# Fitting a minibinder to a DsbA-like protein

The most distinctive residue of this site is a cysteine, the first in a CXXC motif characteristic of thioredoxin folds. It belongs to our target, a DSBA-like thioredoxin domain-containing protein from Rhodospirillales.

Target sequence: MGTLTKELIYVGDPMCSWCYGFAAAKKKLEDQCAGRAVTTLVVGGLHIDWTAPQDAERKKFLDTHWREIGERSGQPFKFDILERDDFVYNTEAACRAVVTARELEGNAVALSFFTYTQSAFYAENRDVTEDDILIDLADEFGFDKTRFAPLFTSEEMMQKTIMDFQFARRLGVNGFPTIVVNDKNGYAYLTVGFQDYNILEPVVEAWLTGALPDRLAAEQQGAHPG

Starting binder, 86 residues: MPTLFERNKEDKAKYQELLANSQGWLAEARARRAELDDDDEEAKELDAKIARLEARIKKHKKTLKLLGKLIAIMDKGAGNPKAYHI

Backbone model:
């Protein structure tokens, strides 16, 4: 058995606007962790049971909200999709597409496909609630469409997606994005919600280098050395 | 599940206690050492103990300095309640 592995868990939803606002920081965290900690993707399921289009009040709220996030994060937004009277903001299918990507190629590829899906929705206003759009995105991204499409639409992937939602709840995650770190000291939240990378980087670096206290060793050092 | 901010604060308090204890033990060891000749067997054991305590104190001070800096940075970033949806 080797050394205990450090793990950084990203819990998010590809149609969560703050997750999209956090995309640059997420990428920087992935790069900082590369070769030093495992990065894990979990989809949380923001709006998995919505069945009705957005009314005028909701559309106005989303327009204002997305503009705020654009200003805060610098991420590009288009707003045409909010003008549709038939758009149902249900995030289950986009979550399941990301879970399918993870099943086929693992966490690193799934984290990248998550970002690609976010950009397709927010920057290009592609309707990622639609199965055909999600299959097109997977094909453009580089997945074999003949493998992706049957798996994406399978009962197996629906169940694995629900398992992600349940796991996020067991971690105590009720909002997105959330970052959880895991190592020999156990689980801890790095951030609950959006946070500037400048705030996160120093503590993540200390965690990666082993500079943060070993809590078991600290308990043992309470005794007189000699 | 704690936040890293909460853990860093808890760890800072623990290491402050560990540092104070080690400083006290070092003072005791130095006081006893000063009473002994260099060729005394107890003096040799105390010299080793003093060296270990000095190294421990240096490490604890380094850890406390780091924790103080990280806590200050995270205080600046604390709370953005409009950062997510439930």
């Amino acid at each position: 058995m080797g050394t205990l592995t450090k793990e950084l868990i990203y819990v998010g939803d590809p149609m969560c606007s703050w997750c999209y606002g956090f995309a640059a920081a997420k990428k920087k965290l992935e790069d900082q962790c590369a070769g030093r900690a495992v990065t894990t993707l979990v989809v949380g399921g923001l709006h998995i049971d919505w069945t009705a289009p957005q009314d005028a009040e909701r559309k106005k709220f989303l327009d204002t909200h997305w503009r705020e996030i654009g200003e805060r994060s610098g991420q590009p937004f288009k707003f045409d999709i909010l003008e549709r009277d038939d758009f149902v903001y249900n995030t289950e299918a986009a979550c399941r597409a990301v879970v399918t990507a993870r099943e086929l190629e693992g966490n690193a590829v799934a984290l990248s496909f998550f970002t690609y899906t976010q950009s397709a929705f927010y920057a290009e206003n592609r309707d990622v609630t639609e199965d055909d759009i999600l299959i097109d995105l997977a094909d453009e991204f580089g997945f074999d469409k003949t493998r992706f499409a049957p798996l994406f639409t399978s009962e197996e992937m629906m169940q694995k997606t629900i398992m992600d939602f349940q796991f996020a709840r067991r971690l105590g995650v009720n909002g997105f994005p959330t970052i959880v770190v895991n190592d020999k000291n156990g689980y801890a939240y790095l951030t609950v919600g959006f946070q500037d990378y400048n705030i996160l980087e120093p503590v993540v670096e200390a965690w990666l280098t082993g500079a943060l206290p070993d809590r078991l060793a600290a308990e043992q050092q309470g005794a007189h050395p000699g | 599940m704690p936040t890293l901010f909460e853990r860093n604060k808890e760890d800072k308090a623990k290491y402050q206690e560990l540092l104070a204890n080690s400083q006290g033990w070092l003072a005791e060891a130095r006081a006893r050492r000063a009473e002994l000749d260099d060729d005394d067997e107890e003096a040799k054991e105390l010299d080793a103990k003093i060296a270990r305590l000095e190294a421990r104190i240096k490490k604890h001070k380094k850890t406390l300095k780091l924790l103080g800096k990280l806590i200050a940075i995270m205080d600046k970033g604390a709370g953005n309640p409009k950062a997510y949806h439930i």

Every structure and binding outcome here comes from computation rather than experiment.

The binder has two helices, with a loop at each end. Its first residues lie along the target strand around Y189, and its tail reaches toward the target's C16. In each step, a script makes replacements in the parent, the best design so far. Replacements always refer to binder residues.

## 1. W25Y+K82N+A83H

What does W25Y+K82N+A83H do to complex formation? It is predicted to be strongly disfavoured.

In the parent, W25 on the first helix rests against the target's H224 and P225. In the tail, A83 meets target F194, and K82 grazes target W18 and E68. The variant cannot be placed reliably, so its contacts offer no explanation.

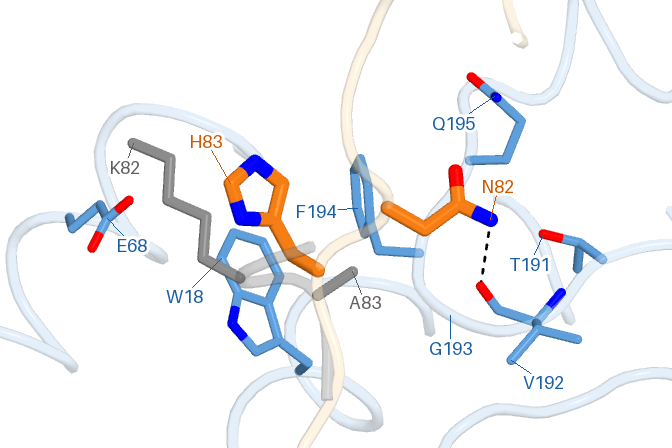
A83H and K82N near target W18, E68 and F194, with old side chains gray, new ones orange and target residues blue. Each close-up shows one of several predicted models, with close polar atoms joined by dashes; the text counts only contacts that most of the models share.

## 2. L18F

Does L18F weaken the interaction? No, it is predicted to tighten, and this variant becomes the parent.

On the first helix, leucine reaches only the target's G222, while phenylalanine also covers A218 and Q221. Alanine and glycine leave room on a helix surface, and the broad ring probably fills it better.

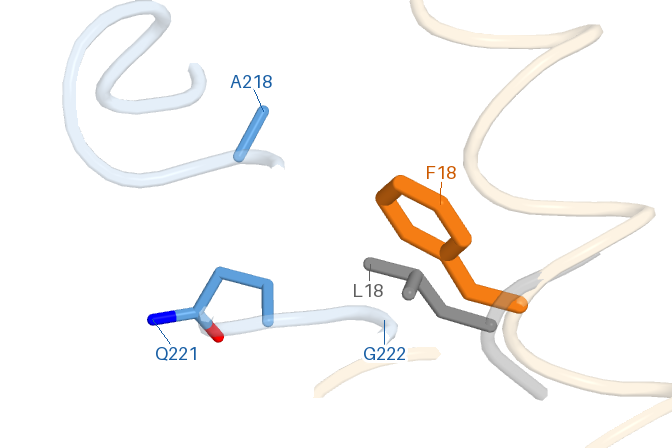
L18F beside target A218, Q221 and G222.

## 3. P2M+R7P+D11E

Would P2M+R7P+D11E lose grip on the target? Yes, its predicted grip loosens sharply.

The parent's P2 makes a backbone hydrogen bond with target Y189. R7 lies against target A188 and R215, and D11 forms a salt bridge with that arginine. No trustworthy arrangement emerges for the variant. Proline may disrupt the first helix, but it is not tested alone.

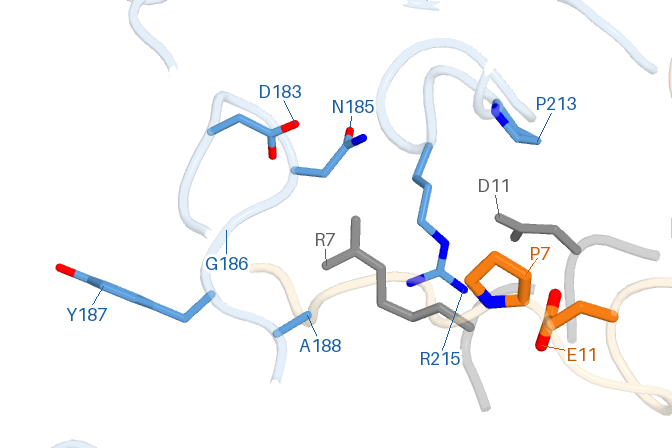
R7P and D11E, overlaid on the earlier design's pose, near target A188, P213 and R215.

## 4. M1I+L4M+E54K+Y84Q

Is M1I+L4M+E54K+Y84Q worth pursuing? Yes, it is predicted to bind better, and all four replacements carry forward.

Y84 lies across the target's G175, V192 and G193. Glutamine instead settles against target C16 and L46, hydrogen bonding to S17 and the F176 backbone. An amide can both donate and accept hydrogen bonds, which may suit this polar spot.

At the other end, M4 gives up target A188 but reaches L190, V203 and W207. I1 keeps most of methionine's contacts, and position 54 stays off the interface. The credit cannot be divided among them.

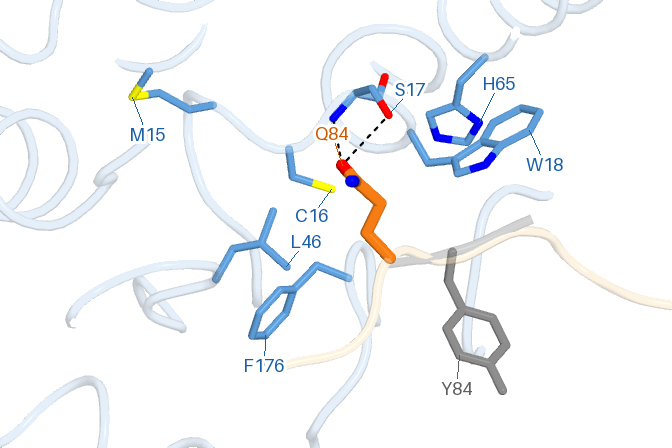
Y84Q among target C16, S17, L46 and F176.

## 5. R7Y+D11N+I86L

How does R7Y+D11N+I86L affect complex formation? It is predicted to be disfavoured.

Y7 lacks the arginine's hydrogen bonds to the target backbone at N185 and Y187. Neutral N11 loses the salt bridge to target R215, and the binder's E10 loses its bridge too. These losses plausibly outweigh the contact that L86, at the tail's tip, adds with target L46.

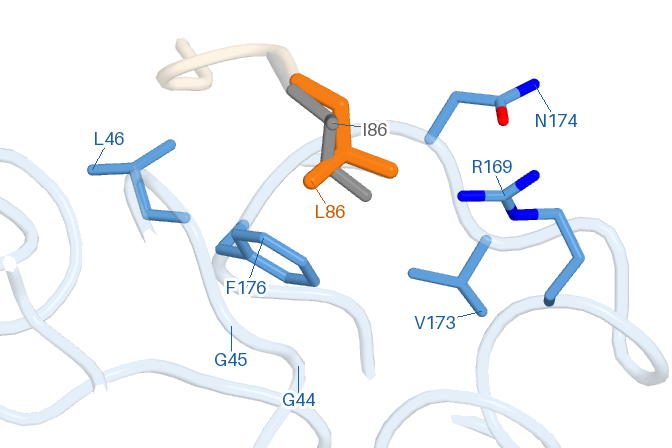
I86L near target L46, N174 and F176.

## 6. P2K+E10D+Y15F+K49R

Does P2K+E10D+Y15F+K49R weaken the interaction? Yes, and the predicted loss is large.

D10 keeps glutamate's charge but no longer pairs with target R215, perhaps because it is too short. F15 trades target Q221 for A218, and R49 on the second helix shifts from target P225 to G226. K2 keeps the backbone bond to target Y189.

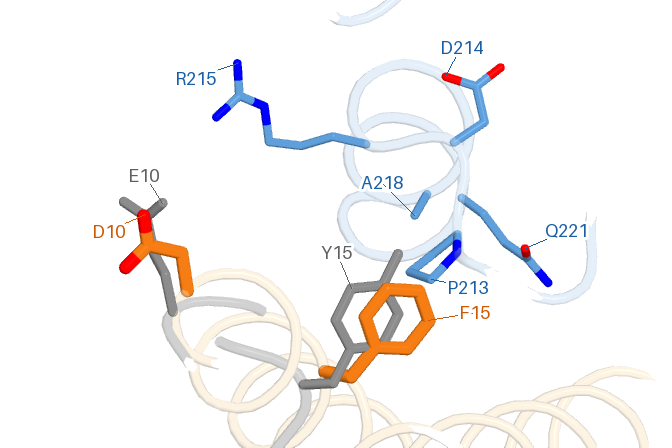
Y15F and E10D near target P213, R215, A218 and Q221.

## 7. T3D+R7L+L70V

Would T3D+R7L+L70V lose grip? Yes, the modelled grip is far looser.

D3 retreats from the target's Y189. L7 contacts target R215 but gives up the hydrogen bonds to N185 and Y187. On the second helix, L70 spans target P202 and V203, whereas the shorter valine reaches only V203. Any of these losses could contribute.

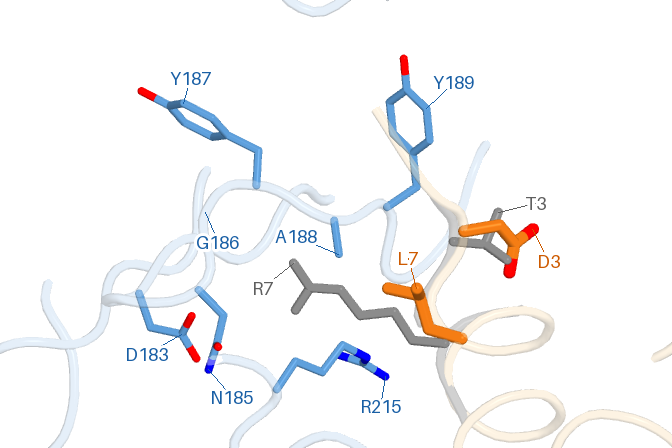
R7L and T3D near target N185, Y187, Y189 and R215.

## 8. N8L+K14L+K44E

Is N8L+K14L+K44E worth pursuing? Yes, predicted binding improves, and it becomes the parent.

L14 removes a positive charge from beside the target's R215, which may relieve repulsion. L8, like the asparagine before it, only skims target L212, and position 44 has no lasting contact. Elsewhere, the binder's N80 gains hydrogen bonds to target R72 and Q195, while M4 loses several hydrophobic partners. The contacts single out no cause.

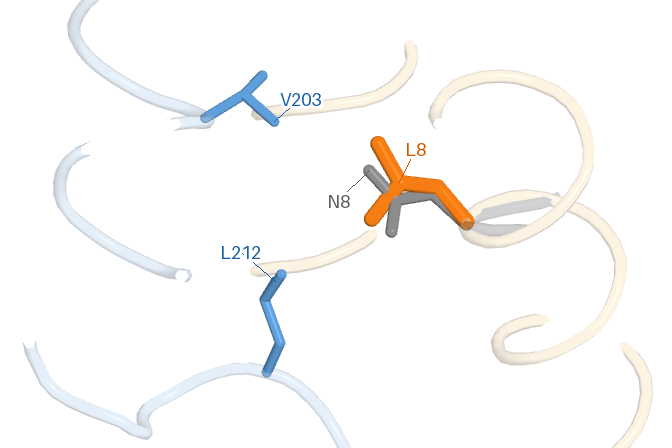
N8L near target V203 and L212.

## 9. L8R+M74A+N80S+K82Q

What happens to complex formation with L8R+M74A+N80S+K82Q? It is predicted to be heavily disfavoured.

Shortening M74 on the second helix removes its contact with target V203, and S80 loses the bonds to target R72 and Q195. R8 moves closer to target L212, while Q82 keeps lysine's contacts with target W18 and F194. The two shortened side chains are the likeliest culprits.

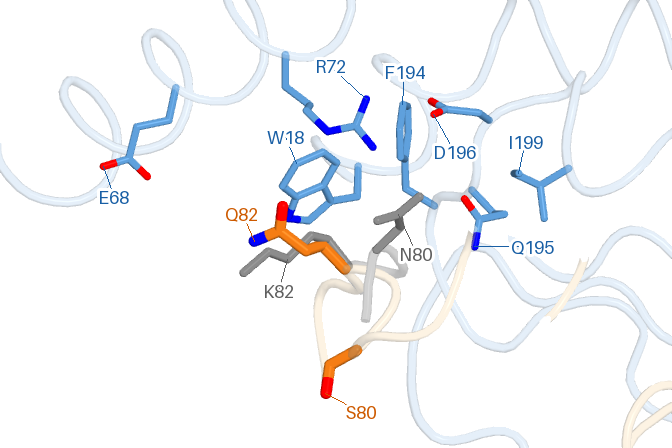
K82Q and N80S near target W18, R72, F194 and Q195.

## 10. F18I+L53I+P81W+Q84A

Does F18I+L53I+P81W+Q84A weaken the interaction? Yes, the prediction is weaker binding.

A84 retains the backbone bond to target F176, but loses contact with C16 and has no side chain able to bond with S17. I18 lets go of target Q221. Both changes undo contacts gained earlier, which may explain the decline. W81 moves from target G193 to V192, and I53 stays on target P225.

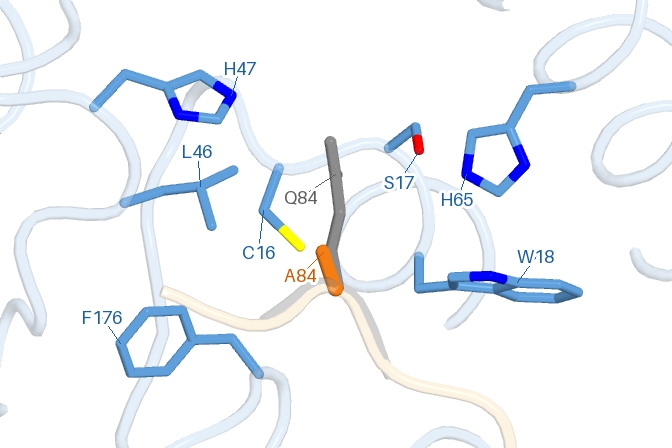
Q84A near target C16, S17, L46 and F176.

## 11. T3R+L66I+L70E+K82G

Would T3R+L66I+L70E+K82G lose grip? Yes, its grip is expected to loosen greatly.

E70 gains a hydrogen bond to the target's V203 backbone, but brings a charge onto the nonpolar P202 and V203 patch, where shedding water is probably costly. G82 has no side chain to lay against target W18. R3 adds contact with target V192, and I66 remains on target A211.

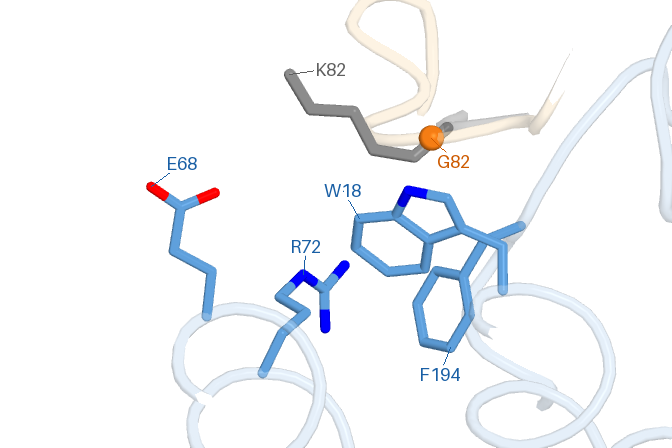
K82G near target W18, E68 and F194.

## 12. I1M+L14F+H85V

Is I1M+L14F+H85V worth pursuing? No, it is predicted to bind worse.

M1 regains the target's V180 and F14 leans against target R215, while V85 loosens the contact histidine makes with target G175. Nearby, the binder's F18 slips off target Q221. With gains and losses mixed, the contacts give no clear reason.

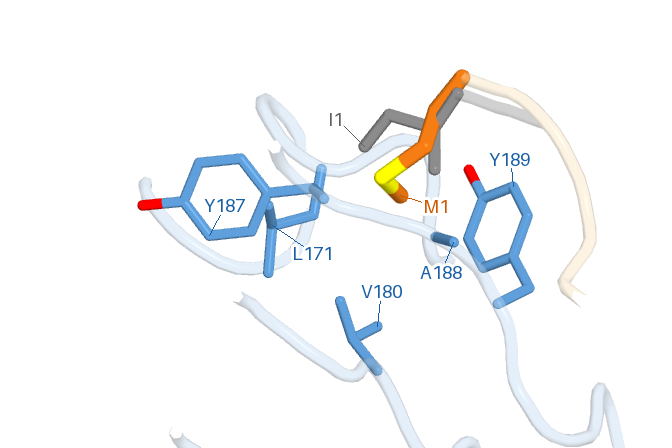
I1M among target L171, V180, Y187 and Y189.

## 13. F18Y+K49W+I73A+Q84N

How does complex formation respond to F18Y+K49W+I73A+Q84N? It is predicted to be disfavoured.

N84 keeps the S17 bonds and adds others to target H65 and the W18 backbone, while W49 adds target H224. However, A73 on the second helix nearly loses target I199 and P202, and Y18 loses target Q221. The extra hydrogen bonds apparently do not make up for what is lost.

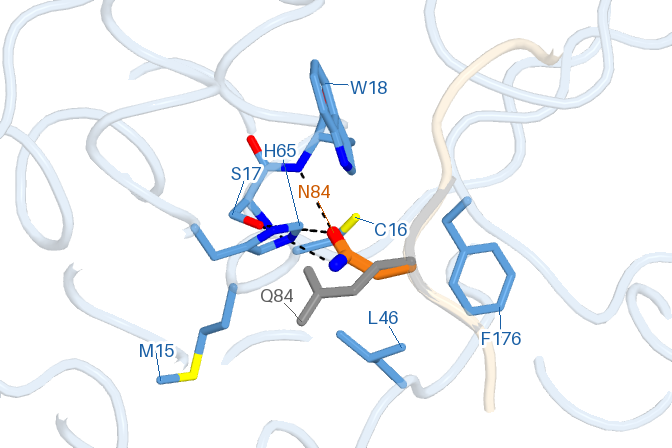
Q84N among target C16, S17, W18 and H65.

## 14. E10I+D11N+L70H+I73R

Does E10I+D11N+L70H+I73R weaken the interaction? Yes, severely, according to the prediction.

Both salt bridges to target R215 disappear, though N11 bonds to the target's P213 backbone. H70 leaves target V203 for A206 and L212, and R73 loses target I199. Removing acids beside an arginine and putting polar groups on a hydrophobic patch probably both hurt.

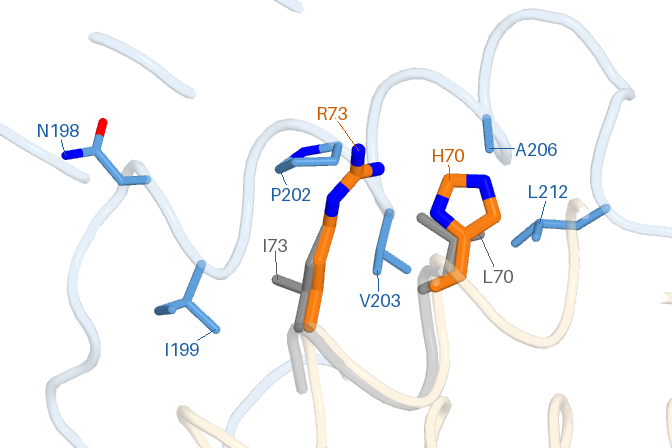
L70H and I73R near target I199, P202, V203 and A206.

## 15. D11F+L70F+M74L+A83V

Would D11F+L70F+M74L+A83V lose grip? Yes, its computed grip loosens.

F11 spreads over the target around R215, F70 adds target A206 and L212, and V83 adds target F176 and G193. L74 stays on target V203. Yet the salt bridges from binder positions 10 and 11 are gone, suggesting that broader contact is a poor substitute for charge pairing here.

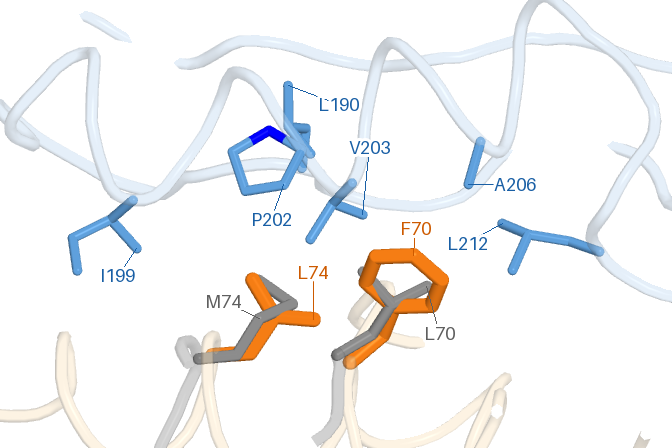
L70F and M74L near target P202, V203, A206 and L212.

## 16. I1A+L14Y+M74S+K82E

Is I1A+L14Y+M74S+K82E worth pursuing? No, its predicted binding is far worse.

A1 loses target L171 and A188, and S74 hardly reaches target V203. E82 exchanges contact with target W18 for a salt bridge to R72, and Y14 hydrogen bonds to target R215. The new polar links seem unable to offset the lost nonpolar contact.

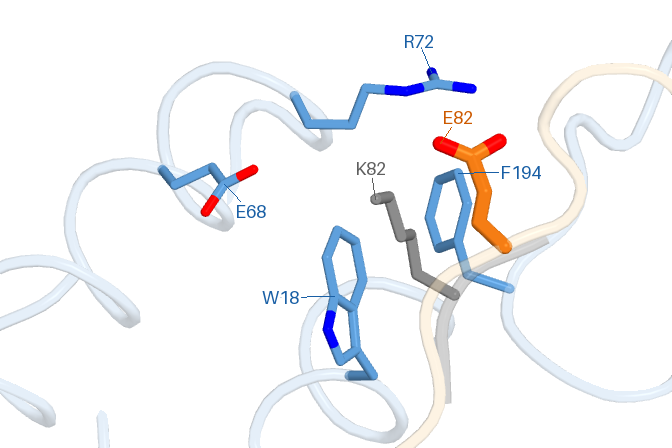
K82E near target W18, E68 and R72.

## 17. I1L

What does I1L do to complex formation? It is predicted to leave it essentially unaffected, so the parent stays.

Leucine keeps the target's L171, Y187 and Y189 but drops A188, which the binder's M4 picks up. The position appears to accept either of these similarly sized hydrophobic residues.

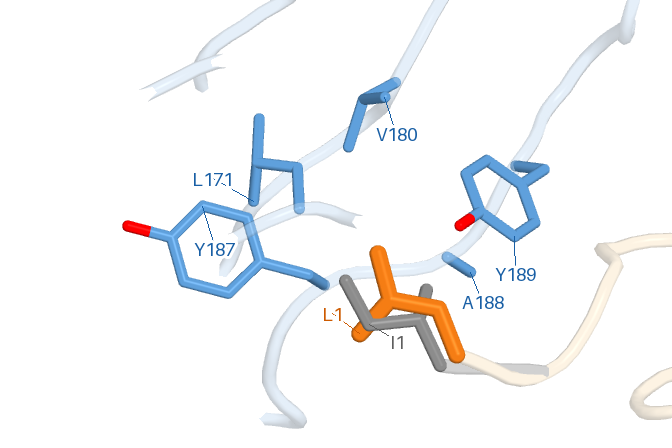
I1L beside target L171, Y187, A188 and Y189.

## 18. L70P+I73H+K82Y

Does L70P+I73H+K82Y weaken the interaction? Yes, predicted binding falls steeply.

P70 loses target P202 and may distort the second helix, since proline cannot donate a backbone hydrogen bond. H73 loses target I199. Y82 keeps target W18 and adds contact with F194, but that does not rescue the combination.

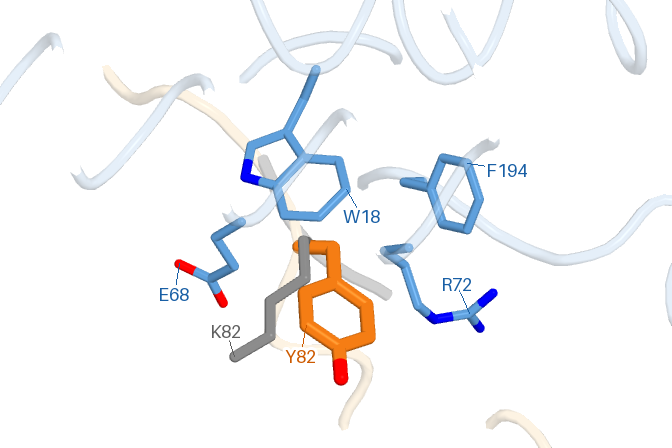
K82Y near target W18, R72 and F194.

## What this target wants

The best design comes from step 8 and is predicted to bind far better than the start, with a confidently modelled interface. It carries M1I+L4M+N8L+K14L+L18F+K44E+E54K+Y84Q.

Final sequence: IPTMFERLKEDKALYQEFLANSQGWLAEARARRAELDDDDEEAEELDAKIARLKARIKKHKKTLKLLGKLIAIMDKGAGNPKAQHI

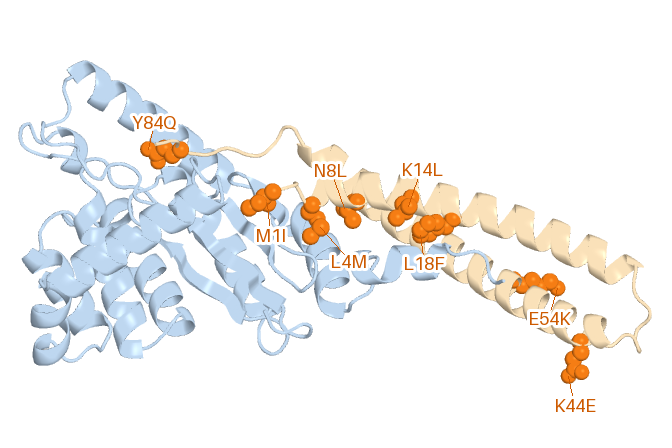
The final complex, with the target pale blue, the binder pale orange and side chains that differ from the start as orange spheres.

Along the first helix, the predictions favour E10 and D11 paired with the target's R215, and phenylalanine at 18 over target A218, Q221 and G222. They also favour keeping R7, despite its charge, and leucine at 14. At the N-terminus, isoleucine or leucine suits position 1, while the backbones of positions 2 and 4 bond to target Y189.

On the second helix, they favour hydrophobic L70, I73 and M74 against target I199, P202 and V203. In the tail, they favour N80 bonding to target R72 and Q195, K82 against target W18, and glutamine at 84 beside target C16 and S17.

The predictions argue against removing the acids near target R215, shrinking or charging the second helix's hydrophobic face, and putting proline inside either helix. Only L18F and I1L are tested alone, so the other preferences are inferences from combinations.